User: The target is a fatty acid degradation enzyme from Succinimonas, possibly one domain of it; the binder is a nanobody. Residues are numbered sequentially along each chain shown.
Target sequence: MKKFPDILKTVKSSRELKLILNIGKDLAWFEGHFPEMAILPGMVAVFWTEEYLRIYFAPNAAIKSVDNVRFMHPIFPDSVVELDIAISPETKTLHFKFCDPDSPDIWIYSSGVLRVV
Starting binder sequence: QVQLQESGGGLEQAGDSLRLSCAASGLTLGSYYVGWFRQAPGKEREFVAYISRKGSVTYYTNSVKGRFTISRDNAKNTVYLQMNSLKPEDTAVYYCAREVYVPDDGGYYWSFYWGQGTQVTVSS

Here is the predicted structure of the unmutated complex.
């Protein structure tokens, strides 16, 4: 079962990551969520952010809390979305934003500030 | 009304196994993705495991991978957490939760509806 999107483009610096993602309809996370309208579950944004934190910055890191996440717009199957991640090792925090790559400051799907261990 | 009721917590020794249950009343739990979370004293509530509506997709925090298994039996309206190879650091109140989407100005919050919690204590 496919759990992660295809990465179309990666731009990385020491503390920032921008990914352009293809959110294919074949992702297992769309199964049954919801029968009348497929949308990506909110927690999946956090799961993907955690995985990319480990891949690109800190292999042993984990997201500690999920209390500061907002979900403004649903992500539909076959969307192309941008994921922006900014880490702050000094405060052990991570900022993430899922957005429209063509309008990244205007159309935001979800965002949050997460504590990292 | 609508309630999530965790059960199965207790006092265990390191290396023991324990199974938690999350049963729902007033709703069909099979209509929701469900997660297990835990909170140790003085710490923030942390994610443990997550399961899709039919159980086909799961996700675990790294510290429990290979030891804990989330599962569900939708005919019994129940979600489970099988905890093997328990460690003292697994000591916490364990909560089940289902997703809630709440409308807000120009969008909606993603949030959780939480159960009451069940205590797991693991001694060395």
């Amino acid at each position: 079962m496919k759990k992660f999107p295809d990465i179309l483009k990666t731009v990385k610096s020491s503390r920032e990551l921008k990914l352009i993602l293809n959110i294919g309809k074949d992702l297992a996370w769309f199964e049954g969520h919801f029968p009348e309208m497929a949308i990506l579950p909110g927690m999946v944004a956090v799961f993907w952010t955690e995985e990319y934190l480990r891949i690109y910055f800190a292999p042993n890191a984990a997201i500690k809390s999920v209390d500061n996440v907002r979900f403004m717009h649903p992500i539909f199957p076959d969307s192309v979305v941008e994921l922006d991640i900014a880490i702050s090792p000094e405060t052990k925090t991570l900022h993430f934003k899922f957005c429209d790559p063509d309008s990244p400051d205007i159309w935001i799907y979800s965002s949050g500030v997460l504590r990292v261990v | 009304q609508v309630q999530l009721q965790e059960s199965g917590g207790g006092l265990e020794q390191a290396g023991d196994s324990l199974r938690l249950s999350c049963a729902a009343s007033g709703l069909t739990l099979g209509s929701y993705y469900v997660g297990w979370f835990r909170q140790a004293p003085g710490k923030e509530r942390e994610f443990v495991a997550y399961i899709s509506r039919k159980g086909s997709v799961t996700y675990y925090t790294n510290s429990v991978k290979g030891r804990f298994t989330i599962s569900r039996d939708n005919a019994k309206n129940t979600v489970y957490l099988q905890m093997n190879s328990l460690k003292p650091e697994d000591t916490a109140v364990y909560y089940c939760a289902r997703e809630v989407y709440v409308p807000d100005d120009g969008g909606y919050y993603w949030s959780f509806y939480w159960g009451q919690g069940t205590q797991v204590t693991v001694s060395s």
Where does the binder sit?

Reply: On a mostly greasy surface with charged edges. The target offers Trp29, Met43 and Phe47 from helices, Val69 and Phe71 from strands, and Glu31 and Pro41 from loops. Lys3, Arg54, Arg70 and Arg115 add positive charge. All of this, structures and binding effects alike, is computed and would need experiments to confirm.

User: The starting design is the current lead. True or false: relative to it, Y33K/Y59L would favor binding to the target.

Reply: False; it is predicted to disfavor binding, so the lead stays. In the lead, binder Tyr33 (CDR1) hydrogen-bonds to the backbone of target Trp29 and Glu31 and packs against Trp29, His33 and Pro41. Tyr59 (CDR2) packs against Trp29 and Phe47 and hydrogen-bonds to Glu50. The variant has no reliable modelled pose. Both swaps remove an aromatic ring and its hydroxyl, a plausible cost, but their shares can't be separated.

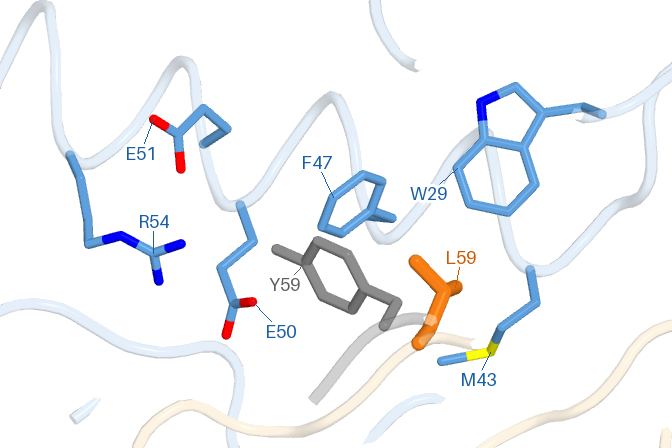
Y59L in close-up, with target residues Trp29, Met43, Phe47, Glu50, Glu51 and Arg54; the old side chain is gray, the new one orange and the target blue. Each close-up shows one of several predicted models, with close polar atoms joined by dashes; a bond that most other predictions lack is treated as absent in the text.

User: Is the S56I/Y109R variant better, worse, or the same as the current lead for binding the target?

Reply: Better, by prediction, and it becomes the current lead. Ser56 (CDR2) hydrogen-bonds to target Glu31; Ile56 packs against it instead. Nearby, binder Ser52 and the backbone of Lys54 now hydrogen-bond to Glu31. Position 109 (CDR3) only grazes Phe71 before and after. The rearrangement around Glu31 may help, but the pair was tried together, so neither swap earns the credit alone.

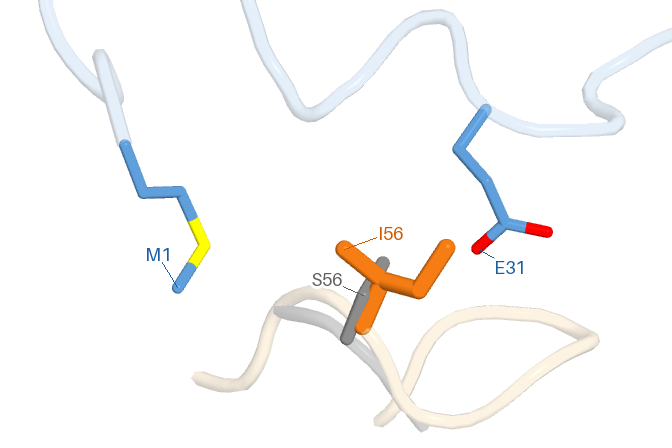
S56I in close-up, with target residues Met1 and Glu31.

User: Is Y50N/G107Y harmful or helpful?

Reply: Harmful, apparently, and the predicted loss is large; the lead is unchanged. Tyr50 (CDR2) lays its ring against target Met43 and Phe47, while Gly107 (CDR3) lightly touches Phe71 and Met72. The variant can't be placed reliably, so its new contacts are unknown. Asparagine is small and polar, probably a poor replacement for a ring on a greasy patch, though Tyr107 may contribute.

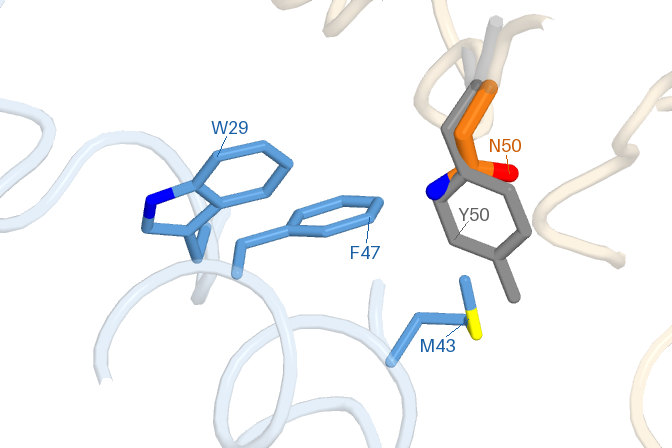
Y50N in close-up, with target residues Trp29, Met43 and Phe47.

User: Does R53K/W110L make this binder a weaker binder of the target?

Reply: No, a much stronger one, by prediction, and it is the new current lead. Arg53 (CDR2) hydrogen-bonds to the backbone of target Gly32 and packs on Gly32 and Pro35; Lys53 instead makes a backbone hydrogen bond to Glu31. Trp110 (CDR3) packs on Gly42, Met43, Val69 and Phe71. Leu110 keeps the last three and gains backbone pairing with Val69. Binder Asn62 now bonds to Arg54 and Phe112 reaches Val66, although Tyr33 loses its Glu31 bond. A smaller greasy side chain may suit this patch better, but the swaps aren't tested separately.

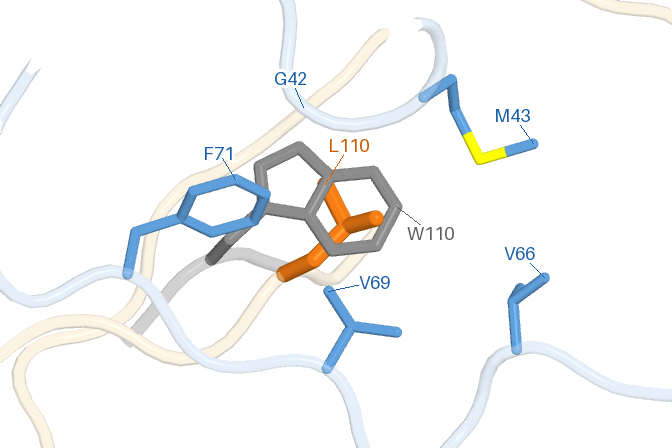
W110L in close-up, with target residues Gly42, Met43, Val66, Val69 and Phe71.

User: Does the T58Y/L110F variant lose affinity for the target?

Reply: Yes, a large loss is predicted, and the lead stays. Thr58 (CDR2) contributes a backbone hydrogen bond to target Lys3, and Leu110 holds Met43, Val69 and Phe71. No dependable pose exists for the variant, so the contacts can't explain the drop. Both replacements are bulkier, and crowding is one possibility.

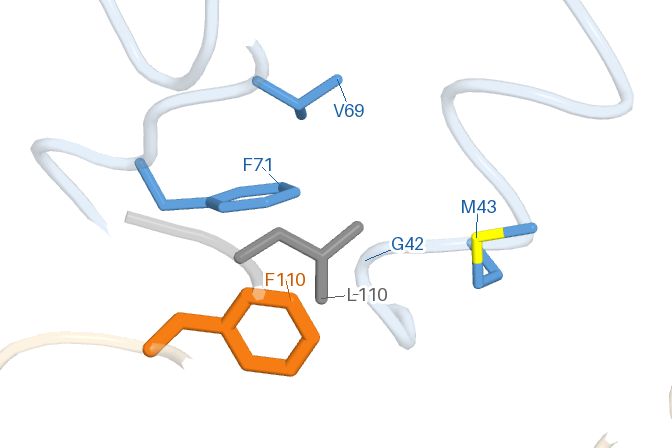
L110F laid onto the earlier design's pose, with target residues Gly42, Met43, Val69 and Phe71.

User: Were the binder to carry Y33L/G107L, how would it fare against the target relative to the current lead?

Reply: Likely far worse, so it is dropped. Leu33 still packs on target Trp29 and Pro41 but loses tyrosine's hydrogen bond to the Trp29 backbone. Leu107 gains packing on Met72. Meanwhile, binder Ser52 and Lys53 lose their Glu31 contacts. Leucine has no polar group to replace the hydroxyl, which may be part of the cost; Leu107's share is unknown.

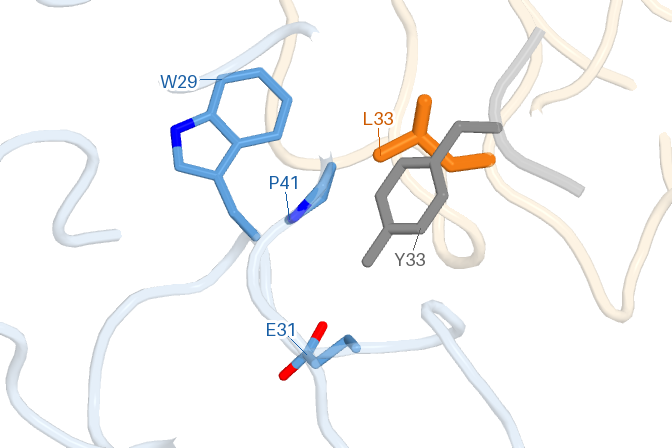
Y33L in close-up, with target residues Trp29, Glu31 and Pro41.

User: True or false: relative to the current lead, S52H/Y108L would favor binding to the target.

Reply: False; it is predicted to disfavor binding strongly, and the lead stands. Ser52 (CDR2) hydrogen-bonds to and packs on target Glu31. His52 still packs there, adds Trp29 and bonds to the Glu31 backbone, yet neighboring Lys53 and Lys54 lose their backbone bonds to Glu31. Leu108 (CDR3) keeps Tyr108's backbone pairing with Phe71. Histidine's larger size may disturb the lysines, though Leu108 isn't cleared of blame.

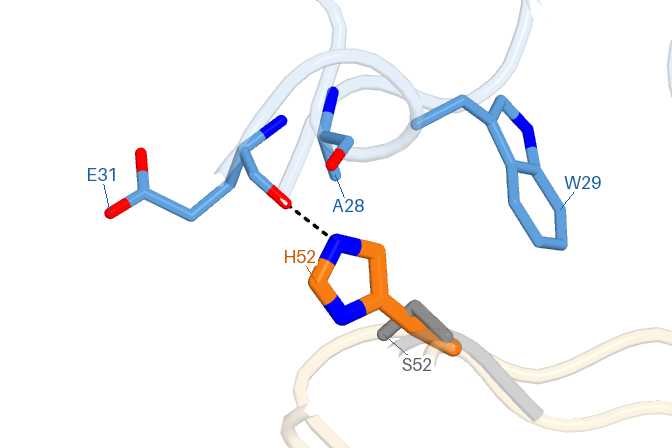
S52H in close-up, with target residues Ala28, Trp29 and Glu31.

User: Is the Y33F/F112V variant better, worse, or the same as the current lead for binding the target?

Reply: Worse, by prediction; the lead is kept. Phe33 retains the packing on target Trp29 and Pro41 but, lacking the hydroxyl, loses the bond to the Trp29 backbone. Phe112 (CDR3) packs on Met43 and Val66, whereas the smaller Val112 makes no steady contact. Leu110 also loses its hold on Val69. Either swap could be responsible.

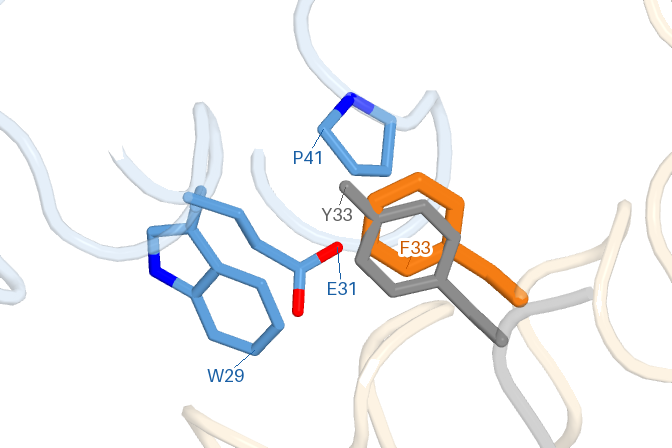
Y33F in close-up, with target residues Trp29, Glu31 and Pro41.

User: Is V34I/I56S harmful or helpful?

Reply: Neither, apparently: predicted binding is about the same, and the lead stays. Position 34 (CDR1) makes no steady target contact with either residue. Ile56 packs on target Met1 and Glu31; Ser56 trades that for a hydrogen bond to Glu31. The polar contact may roughly offset the lost packing, so isoleucine here looks optional.

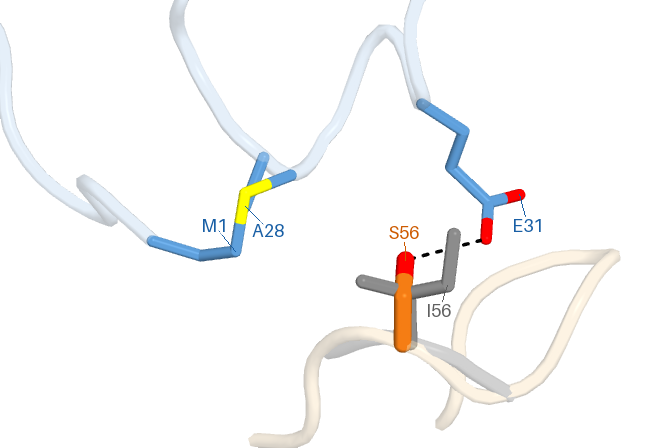
I56S in close-up, with target residues Met1, Ala28 and Glu31.

User: Does Y108F/L110P make this binder a weaker binder of the target?

Reply: Yes, weaker, by prediction, so the lead remains. Leu110's packing on target Met43 and Val69 disappears along with its backbone pairing to Val69; Pro110 keeps only Phe71. Phe108 shifts its backbone pairing from Phe71 to Met72 and packs on Pro74. Binder Asp105 also loses its backbone bond to Arg70. Proline is generally ill suited to backbone pairing, a likely contributor, though Phe108 changed too.

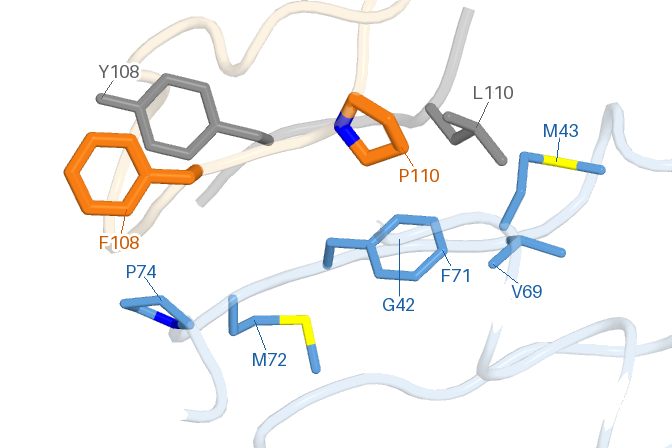
L110P and Y108F in close-up, with target residues Gly42, Met43, Val69, Phe71, Met72 and Pro74.

User: Does the S52D/E99R variant lose affinity for the target?

Reply: Yes, much of it, the model predicts; the lead is unchanged. Ser52 bonds to target Glu31, and Glu99 (CDR3) hydrogen-bonds to the backbone of Gly42 and Met43 while packing on Met43. The variant's pose is unreliable, so its own contacts are unknown. Asp52 would put a negative charge near negative Glu31, a plausible penalty, but Arg99 may matter as much.

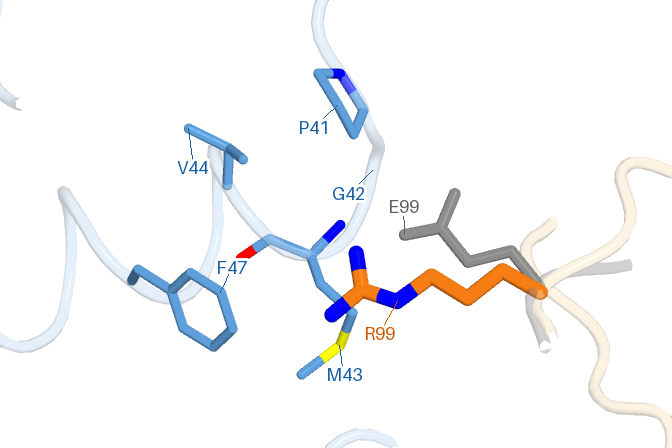
E99R laid onto the earlier design's pose, with target residues Pro41, Gly42, Met43, Val44 and Phe47.

User: Were the binder to carry S52R/T58K, how would it fare against the target relative to the current lead?

Reply: Likely far worse, and the lead holds. The contacts at risk are Ser52's with target Glu31 and the backbone bond from position 58 to Lys3. Again there is no trustworthy pose to show what replaces them. Arginine's charge is opposite to Glu31's, so its bulk is a likelier problem, if position 52 is to blame at all.

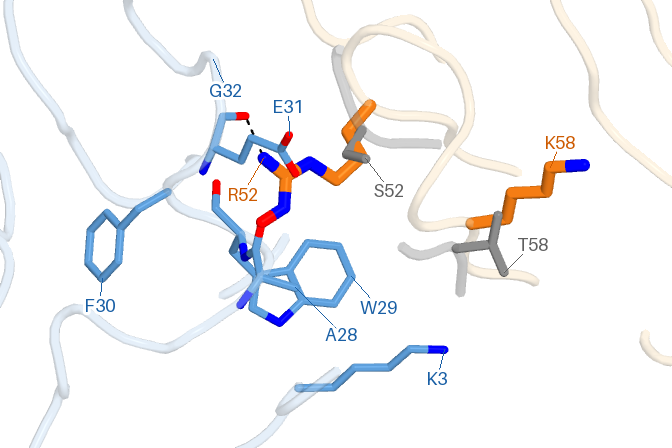
S52R and T58K in close-up, with target residues Lys3, Ala28, Trp29, Phe30, Glu31 and Gly32.

User: True or false: relative to the current lead, S52A/T58K would favor binding to the target.

Reply: False; it is expected to disfavor binding, and the lead stays. Ala52 packs on target Trp29 and Glu31 but can't make serine's side-chain hydrogen bond. Lys58 keeps the backbone bond to Lys3, though it brings a like charge near. Binder Ile56 loses Glu31, and Asn62 its bond to Arg54. The loss is smaller than with Arg52 beside the same Lys58, which suggests arginine suits position 52 less than alanine does.

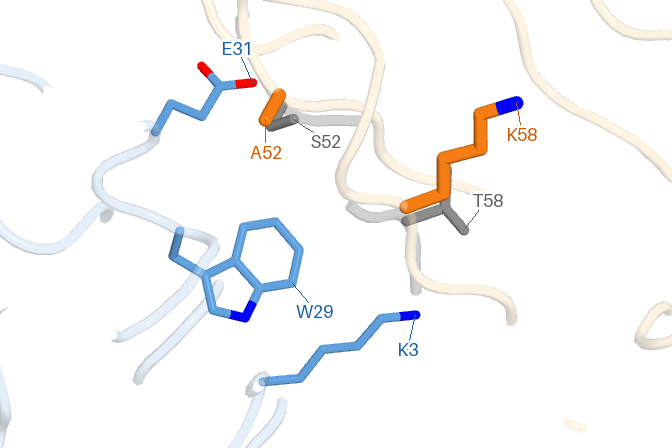
S52A and T58K in close-up, with target residues Lys3, Trp29 and Glu31.

User: Is the V57I/Y101I variant better, worse, or the same as the current lead for binding the target?

Reply: Far worse, by prediction; the lead is kept. Ile57 (CDR2) preserves valine's packing on target Met1, Lys3, Ala28 and Trp29. Tyr101 (CDR3) hydrogen-bonds to the Gly42 backbone and packs on Gly42 and Phe71, but Ile101 reaches only Phe34. The whole pose shifts, and several Glu31 contacts go. Losing tyrosine's ring and hydroxyl is the likelier cause, though the pair isn't separated.

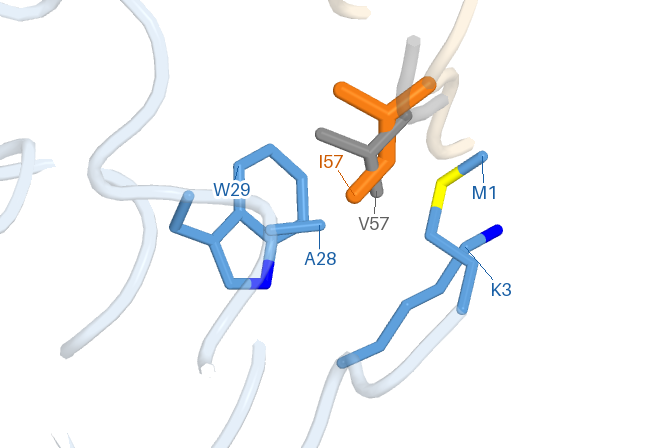
V57I in close-up, with target residues Met1, Lys3, Ala28 and Trp29.

User: Is Y50F/Y108E harmful or helpful?

Reply: Neither, apparently; predicted binding is about the same, and the lead stays. Phe50 keeps the packing on target Met43 and Phe47 and adds Trp29. Glu108 retains the backbone pairing with Phe71. At position 50 the ring seems to matter more than the hydroxyl, while position 108 seems to work mainly through its backbone.

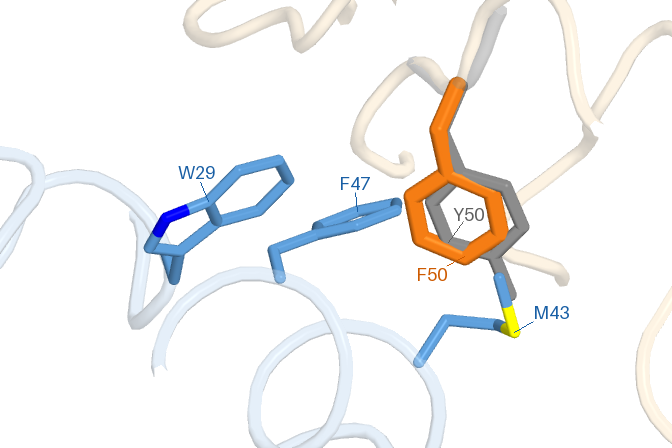
Y50F in close-up, with target residues Trp29, Met43 and Phe47.

User: Does Y33R/T58I make this binder a weaker binder of the target?

Reply: Yes, weaker, by prediction, so the lead remains. Arg33 packs only on target Pro41, losing both the packing on Trp29 and the bond to its backbone. Ile58 keeps the backbone bond to Lys3, while binder Val57 loses Met1. Replacing an aromatic with a charged, flexible chain probably hurts, though Ile58 can't be ruled out.

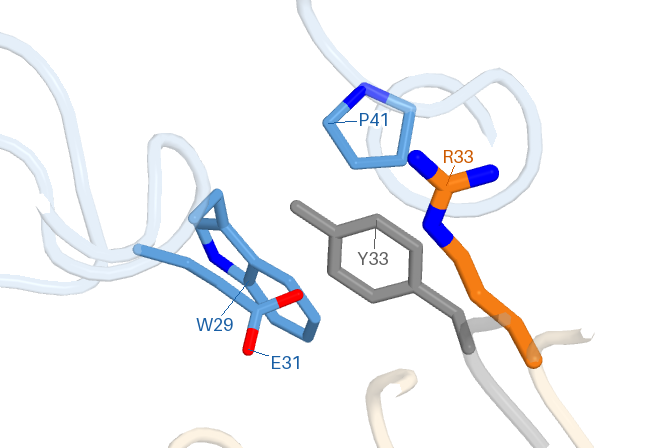
Y33R in close-up, with target residues Trp29, Glu31 and Pro41.

User: Does the R109E/L110I variant lose affinity for the target?

Reply: Yes, a large loss is predicted, and the lead is unchanged. Glu109 gains a salt bridge with target Arg70. Ile110, however, packs on Gly42 and Phe71 only, giving up Met43, Val69 and the backbone pairing with Val69. Binder Tyr101 also loses its bond to the Gly42 backbone. The new salt bridge evidently doesn't compensate for whatever is lost.

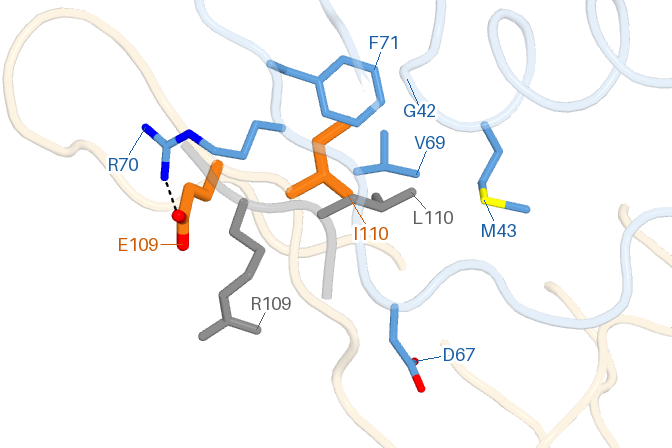
L110I and R109E in close-up, with target residues Gly42, Met43, Asp67, Val69, Arg70 and Phe71.

User: Which design finishes as the overall best?

Reply: The one carrying S56I/Y109R and R53K/W110L, predicted to bind far better than the start, with moderate confidence in its interface.
Final binder sequence: QVQLQESGGGLEQAGDSLRLSCAASGLTLGSYYVGWFRQAPGKEREFVAYISKKGIVTYYTNSVKGRFTISRDNAKNTVYLQMNSLKPEDTAVYYCAREVYVPDDGGYRLSFYWGQGTQVTVSS

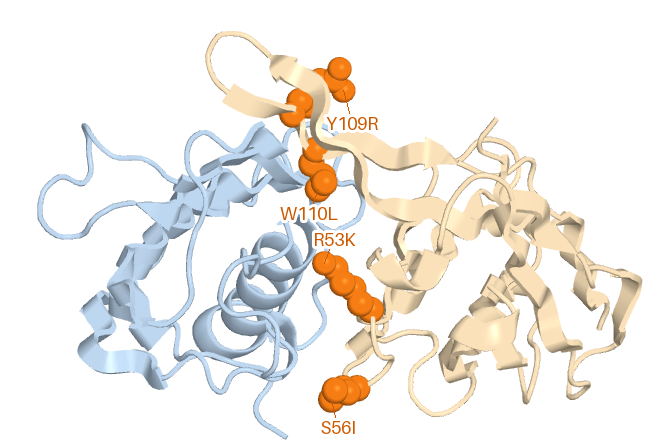
The whole final complex, with the target pale blue, the binder pale orange and the side chains that differ from the start shown as orange spheres.

User: So what does this target want from a binder?

Reply: The predictions favor tyrosine at 33, where the ring meets Trp29 and Pro41 and the hydroxyl reaches backbone; lysine, leucine, phenylalanine and arginine all came with losses, always beside a second swap. Position 50 wants an aromatic, tyrosine or phenylalanine, against Met43 and Phe47. Tyr59 and Tyr101 look worth keeping, on thinner evidence.

At 110, leucine is favored over tryptophan, phenylalanine, proline and isoleucine, with the same caveat about paired swaps. It covers Met43, Val69 and Phe71 while its backbone pairs with Val69. Phe112 adds greasy contact nearby.

Facing Glu31, small, polar Ser52 is the safest choice; aspartate, arginine, histidine and alanine all accompanied losses. Position 56 accepts serine or isoleucine. Position 58 touches Lys3 through its backbone, yet no replacement tried there came with a gain. Position 108 tolerates glutamate, and Glu99 is best left alone.

Above all, avoid trading the central aromatics for small polar or charged residues, and don't expect one new salt bridge to rescue a disrupted greasy core.